A methionine set in a loop, with a phenylalanine on the strand just beyond it, marked the site studied here on an S-protein homolog from Oleaceae. The starting design was a helical minibinder of 87 residues. All structures and all effects on binding were computed, and none was measured.

Target sequence: MASKFCFSFLVLFLSLQFNISHARHKRSLPVIKFISALPKGSSPVIMNCKAGGYGRGSYTFKPVDNYLLKAVVNDTYYCLSTFGMKFTSVHAFDPARDKGHATIFWKVDLYGFSISYRNSSFKVDAPWESE

Starting binder sequence: MSIEEEKEFMKEFAEQLFERLKAILDKNKNPKENPEVKKEVTKYARMIIRFIEKLKSLGYPSHFKGYDASADEIEAYLRALLRILEQ

This is the structural model for those sequences.
């Protein structure tokens, strides 16, 4: 009787630890942080995103704005953005490009979208399309 | 997403802009006479034309699904609208 209770409790405990361990090893998808570096008085940037079949979001960036987009699927996040009469498209999240990074930083300014994984040393990725 | 799905998403966005433009025009019978409406209509029309031009450059000339019209027909309509507003 005591042996069966100890074994059953141990099996339940090990199953719980296994489930906790699996939850800890599940990789969370990255956070995509958009940082507006638009000058005061500029037009807002309007961004529309799609990630495979899982939906769309529309986002508006004013000067000195920050927006956090938590990725919900491990797929390319394609964003189409407008700035006055200009537009560009950007892969806000690309699973191959962004592998191993918990946060993707995007700076949005007069030149377009620039990427960094350290919130510094931004590289231009999606310049605004020429008129 | 595939490149073809991205082009389709861009087309759908242009269609949404055109739906918004038509809604503005439905509410404002004389946009030429209202500077704020004229400015908004002009912005939408020019942006839709820019997207149509981009889609054509990507080899994706499209039909605007909800309007049974080619992208070229929509562009021609928008250019005619812009000429009227600038008179």

The binder's first helix lay across the target's strands, with F9, M10 and F13 gathered around target L80 and E6 hydrogen-bonded to target H91. Its second helix covered target T82, M85 and F87 and reached the acidic tail, E129 to E131. Each candidate was made from, and compared with, the best design so far, termed the template.

The first candidate, F9Y+M10L+R50I, gave a large predicted loss. In the template, binder F9 and M10 both touched target L80, while binder R50 hydrogen-bonded to the backbone of target M85 and S130. The candidate could not be docked with confidence, and the loss could not be assigned to any one mutation.

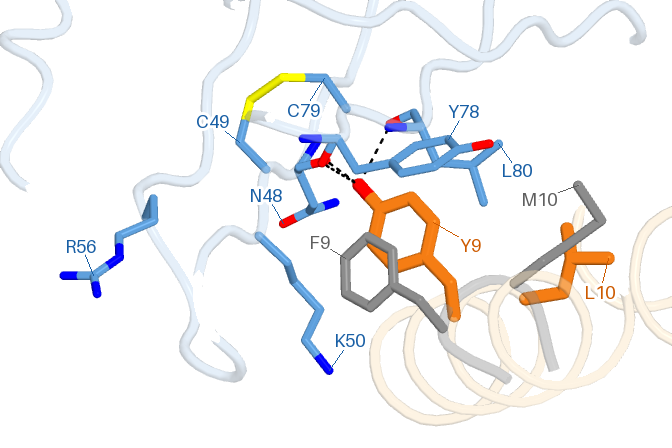
F9Y and M10L near target N48, K50, Y78 and L80, with old side chains in gray, new ones in orange and target residues in blue. Only one of the repeated predictions is pictured each time, with dashes for its possible hydrogen bonds; the text goes by what most predictions agree on, which may be fewer bonds.

With F9Y alone, predicted binding was unchanged. The tyrosine kept the phenylalanine's contacts with target K50, Y78 and L80, but gave up N48 and C49, and its hydroxyl found no steady partner. The aromatic ring was apparently sufficient, and the template kept F9.

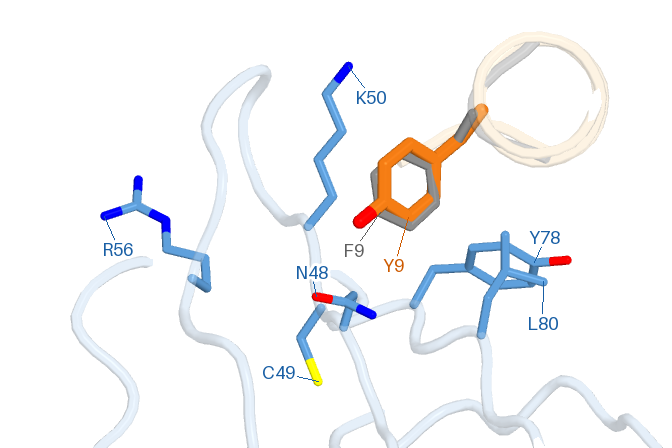
F9Y beside target N48, C49, K50, Y78 and L80.

E6N+M10E+R50Y came out far behind in the prediction. It replaced the binder's hydrogen-bonding partner for target H91, put a charge where M10 had met the nonpolar target L80, and removed the arginine that bonded to the target backbone. Any of these could have been costly, but no reliable pose remained to distinguish them.

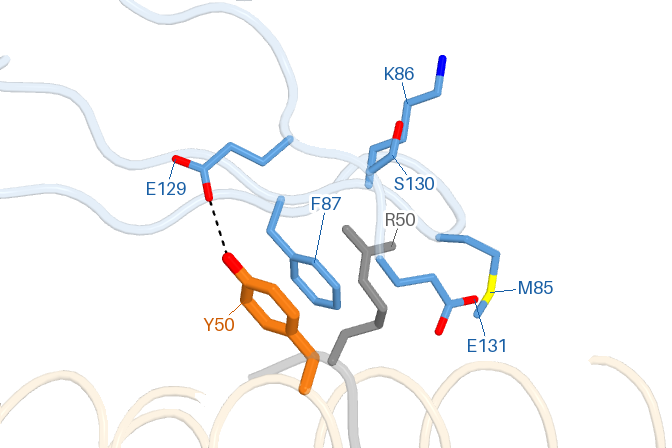
R50Y near target M85, F87 and E129 to E131.

K39Y was predicted to be harmless but brought no gain. Neither lysine nor tyrosine at this position in the second helix touched the target consistently, and the mutation was not kept.

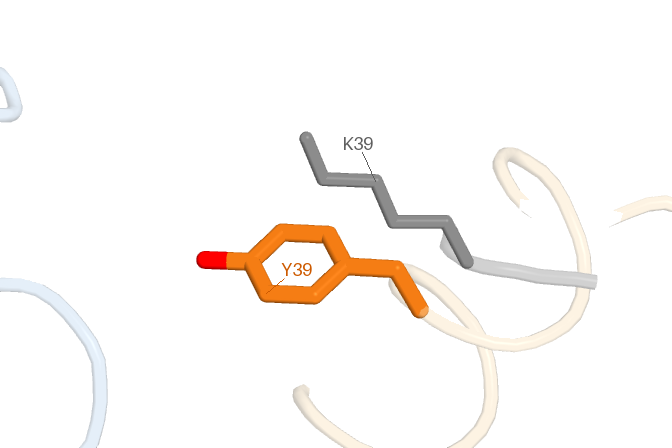
K39Y, with no target residue close enough to be drawn.

M10I was predicted to bind far worse. Binder M10 had rested against target L80, and with isoleucine the complex had no dependable arrangement. Hydrophobicity alone was evidently insufficient. Isoleucine branches next to the backbone and may have lacked the reach and flexibility of methionine. Both earlier failures had also replaced M10, which made it a plausible, though unproven, common cause.

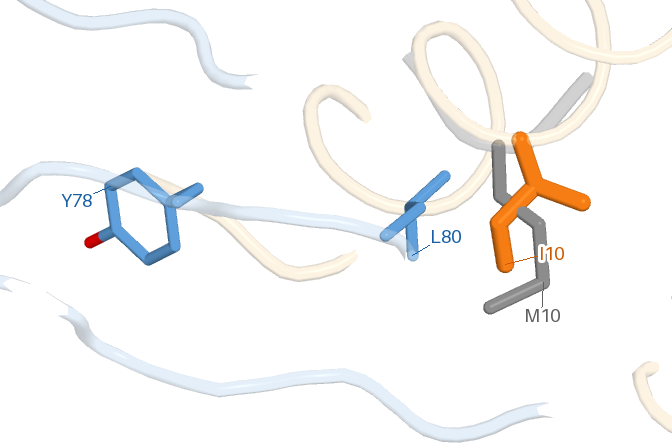
M10I beside target Y78 and L80.

Predicted binding was improved by P31A+K43R+M47I+F51I. Binder R43 retained the lysine's contact with target M85, and added contact with G84 and a hydrogen bond to its backbone. Binder I47 touched target M85 as well as T82, whereas the smaller I51 kept F87 and released T82. Position 31, in a binder loop, made no steady contact in either form. The second helix may have fitted the target loop more closely, although no single mutation could be credited. This candidate became the template.

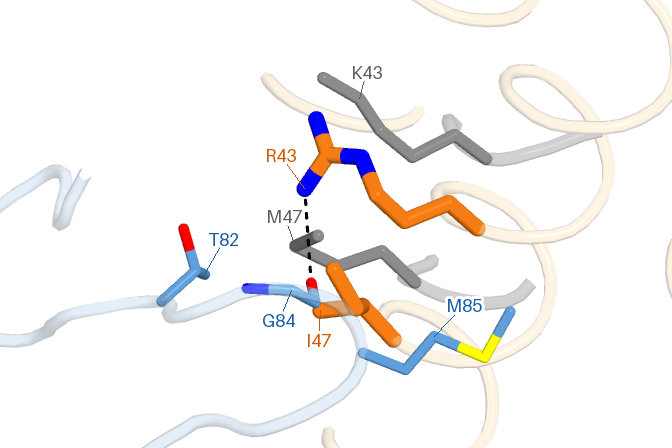
M47I and K43R beside target T82, G84 and M85.

R46K left the prediction where it was. Binder R46 only grazed target M85 and E131 in the new template, and lysine settled against M85. The exchange preserved both the positive charge and a long aliphatic stem, and it was not retained.

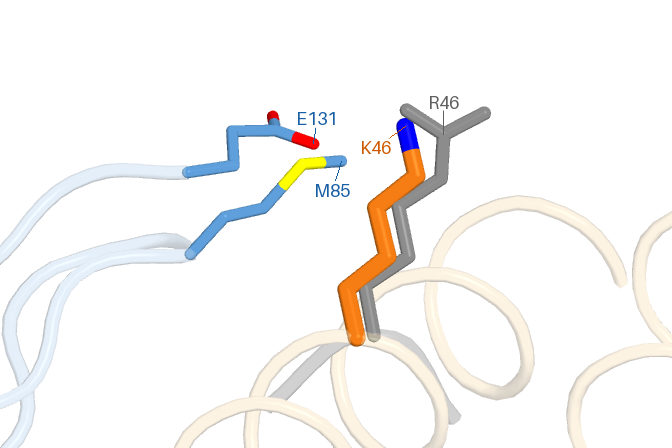
R46K near target M85 and E131.

The charge reversal R46E was also predicted to be harmless. The glutamate lay against target M85 but close to the like charge of E131. Elsewhere, binder R50 regained a hydrogen bond to the M85 backbone and binder K54 made closer contact with target E129. These may have offset any repulsion, or charge at position 46 may have mattered little. The template stood.

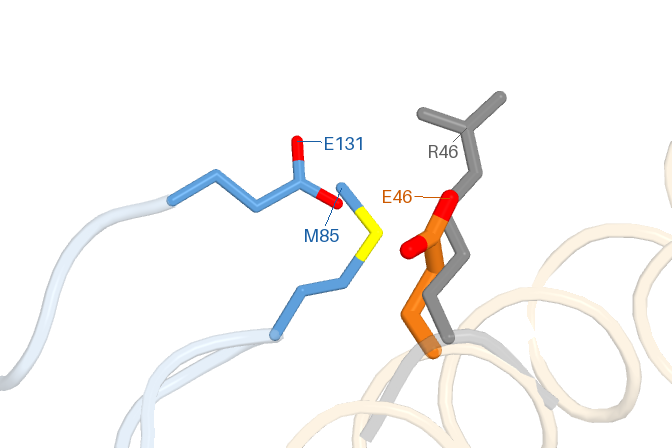
R46E with target M85 and E131.

The reversion R43K produced neither a predicted gain nor a loss. Lysine still touched target G84 and M85 but lacked the backbone hydrogen bond, while binder F9 and E12 picked up contacts with target R56. The arginine was therefore unlikely to explain the earlier improvement by itself, though it remained in the template.

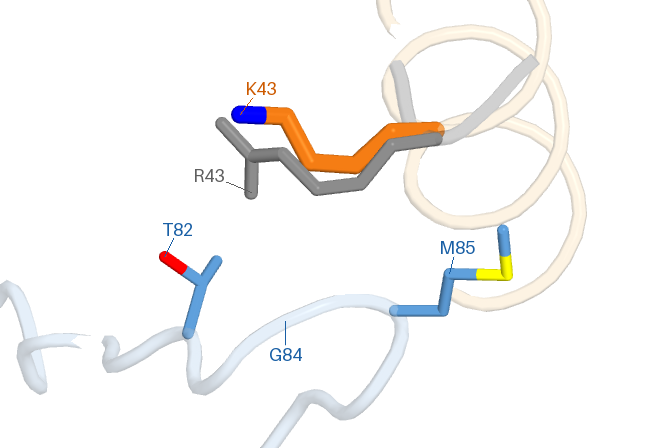
R43K beside target T82, G84 and M85.

F9Y, tested again on this template, came out ahead in the prediction. The ring retained contact with target C49, K50, Y78 and L80, and the tyrosine now hydrogen-bonded to the backbone of N48 and C49, which the phenylalanine had not done. Binder K54 also drew against target E129. The intervening mutations may have shifted the binder enough to bring the hydroxyl within reach of the strand. Y9 was carried forward.

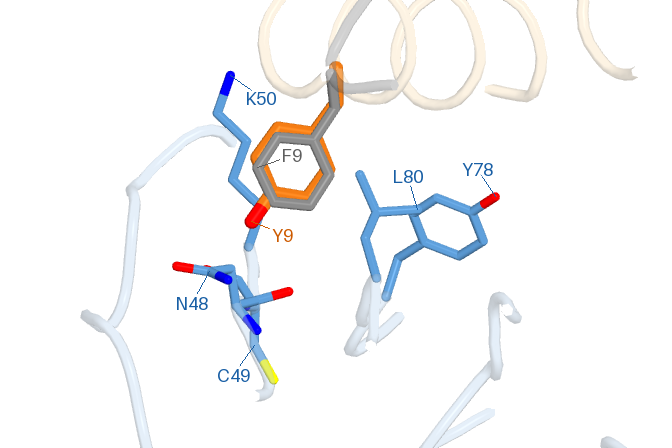
F9Y with target N48, C49, K50, Y78 and L80.

A second test of K39Y gave a predicted gain. Where lysine had made no steady contact, the tyrosine lay against target M85, and binder T42 joined it there. Aromatic rings associate well with methionine, and this one probably helped to cover the nonpolar side chain. As with F9Y, the effect depended on the background, and the mutation entered the template.

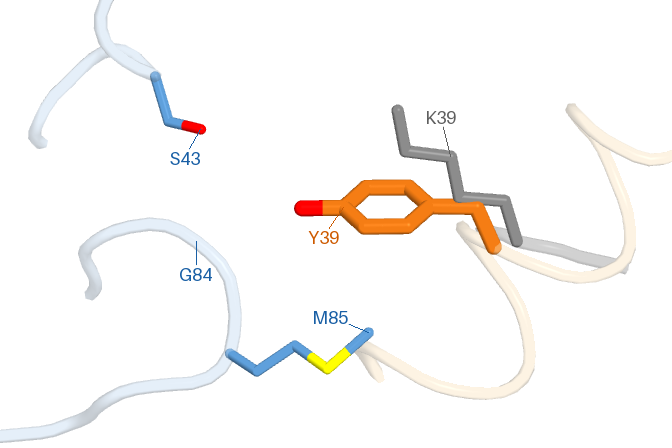
K39Y near target S43, G84 and M85.

Y9K was predicted to be strongly harmful. The lysine still touched target K50 and Y78, but lost C49, L80 and the backbone hydrogen bonds, and it placed a positive charge beside K50. Binder F13 also lost target F87. New contacts from binder M1 and K54 did not compensate, and lost ring packing together with repulsion probably accounted for the result.

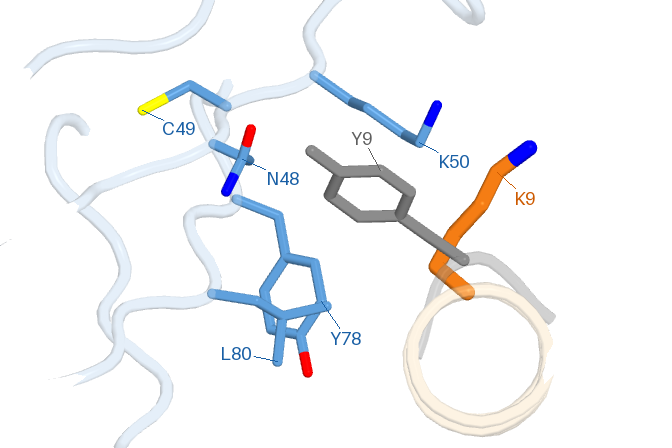
Y9K among target N48, C49, K50, Y78 and L80.

R46K+R50I+R83E was predicted to bind better. Binder R50 had by now formed a salt bridge with target E129. Isoleucine gave this up, but kept contact with E129 and S130 and added F87 and E131. Binder K46 sat more firmly against target M85 and E131, binder I47 reached F87, and position 83 in the third helix stayed clear of the target. Since R46K had been neutral on an earlier template, nonpolar packing by I50 was a reasonable explanation, but it was never isolated. R50I had also been part of the first candidate, so it was not harmful in every setting. All three mutations were adopted.

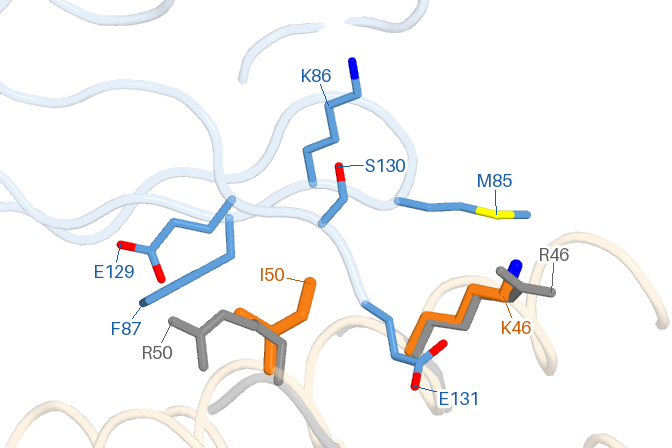
R50I and R46K near target M85, F87 and E129 to E131.

Y9D reduced predicted binding. The aspartate formed a salt bridge with target K50, but lost the tyrosine's backbone hydrogen bonds and its contacts with C49, Y78 and L80. The backbone hydrogen bond from binder M1 to target D75 also disappeared. Both charges had now fared worse than tyrosine at position 9, suggesting that coverage by a ring mattered more than pairing with K50.

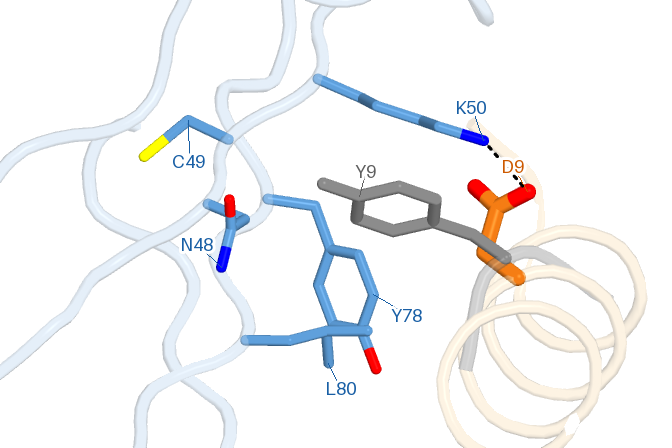
Y9D beside target N48, C49, K50, Y78 and L80.

A large predicted loss followed Y9N+F13W+K54E. The candidate removed the ring at position 9, enlarged binder F13 where it fitted among target N48, L80, T82 and F87, and put an acid in place of the lysine paired with target E129. Lost packing, crowding and repulsion were all possible, but without a trustworthy pose they could not be separated.

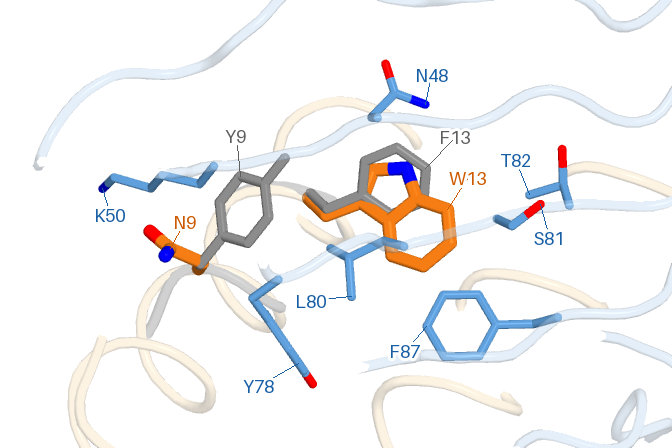
F13W and Y9N, laid onto the earlier design's pose, near target N48, K50, Y78, L80, T82 and F87.

I47F came out behind in the prediction. The phenylalanine kept the isoleucine's contacts with target T82, M85 and F87 and added K86. However, binder M10 lost target F87, binder F13 lost T82, and binder R43 no longer rested on G84. The bulkier ring appeared to gain its own contact at the expense of its neighbors, and I47 was retained.

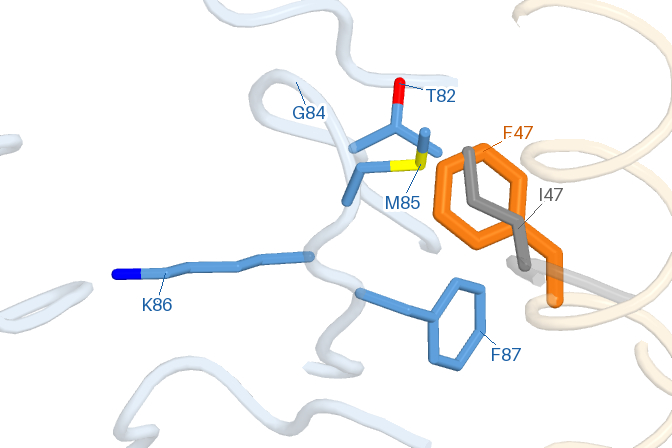
I47F beside target T82, G84, M85, K86 and F87.

The best design was thus the starting binder with F9Y+P31A+K39Y+K43R+R46K+M47I+R50I+F51I+R83E. It was predicted to bind far better than the start, and its interface was modelled with confidence.

Final binder sequence: MSIEEEKEYMKEFAEQLFERLKAILDKNKNAKENPEVKYEVTRYAKIIIIIIEKLKSLGYPSHFKGYDASADEIEAYLRALLEILEQ

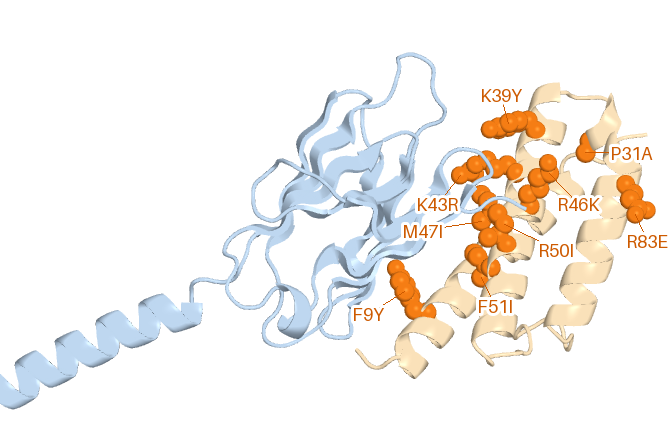
The whole final complex, with the target in pale blue, the binder in pale orange and side chains that differ from the start as orange spheres.

Taken together, the predictions favored continuous nonpolar coverage of target L80, T82, M85 and F87, with polar contacts around it. On the binder's first helix, they favored an aromatic ring at position 9, ideally a tyrosine able to reach the backbone of target N48 and C49, and a flexible methionine at position 10. Binder F13 spanned target L80 and F87, and binder E6 bonded to target H91, although neither was varied alone.

On the second helix, the favored design placed Y39 against target M85 and compact isoleucines at positions 47, 50 and 51 around target F87. Position 43 accepted arginine or lysine, and position 46 tolerated either charge. Binder K54 and R79 paired with target E129 and E131, though their separate contributions were untested. The predictions argued against a charge at position 9, isoleucine at position 10 and a bulky ring at position 47. They also favored revisiting neutral mutations once the surrounding interface had changed.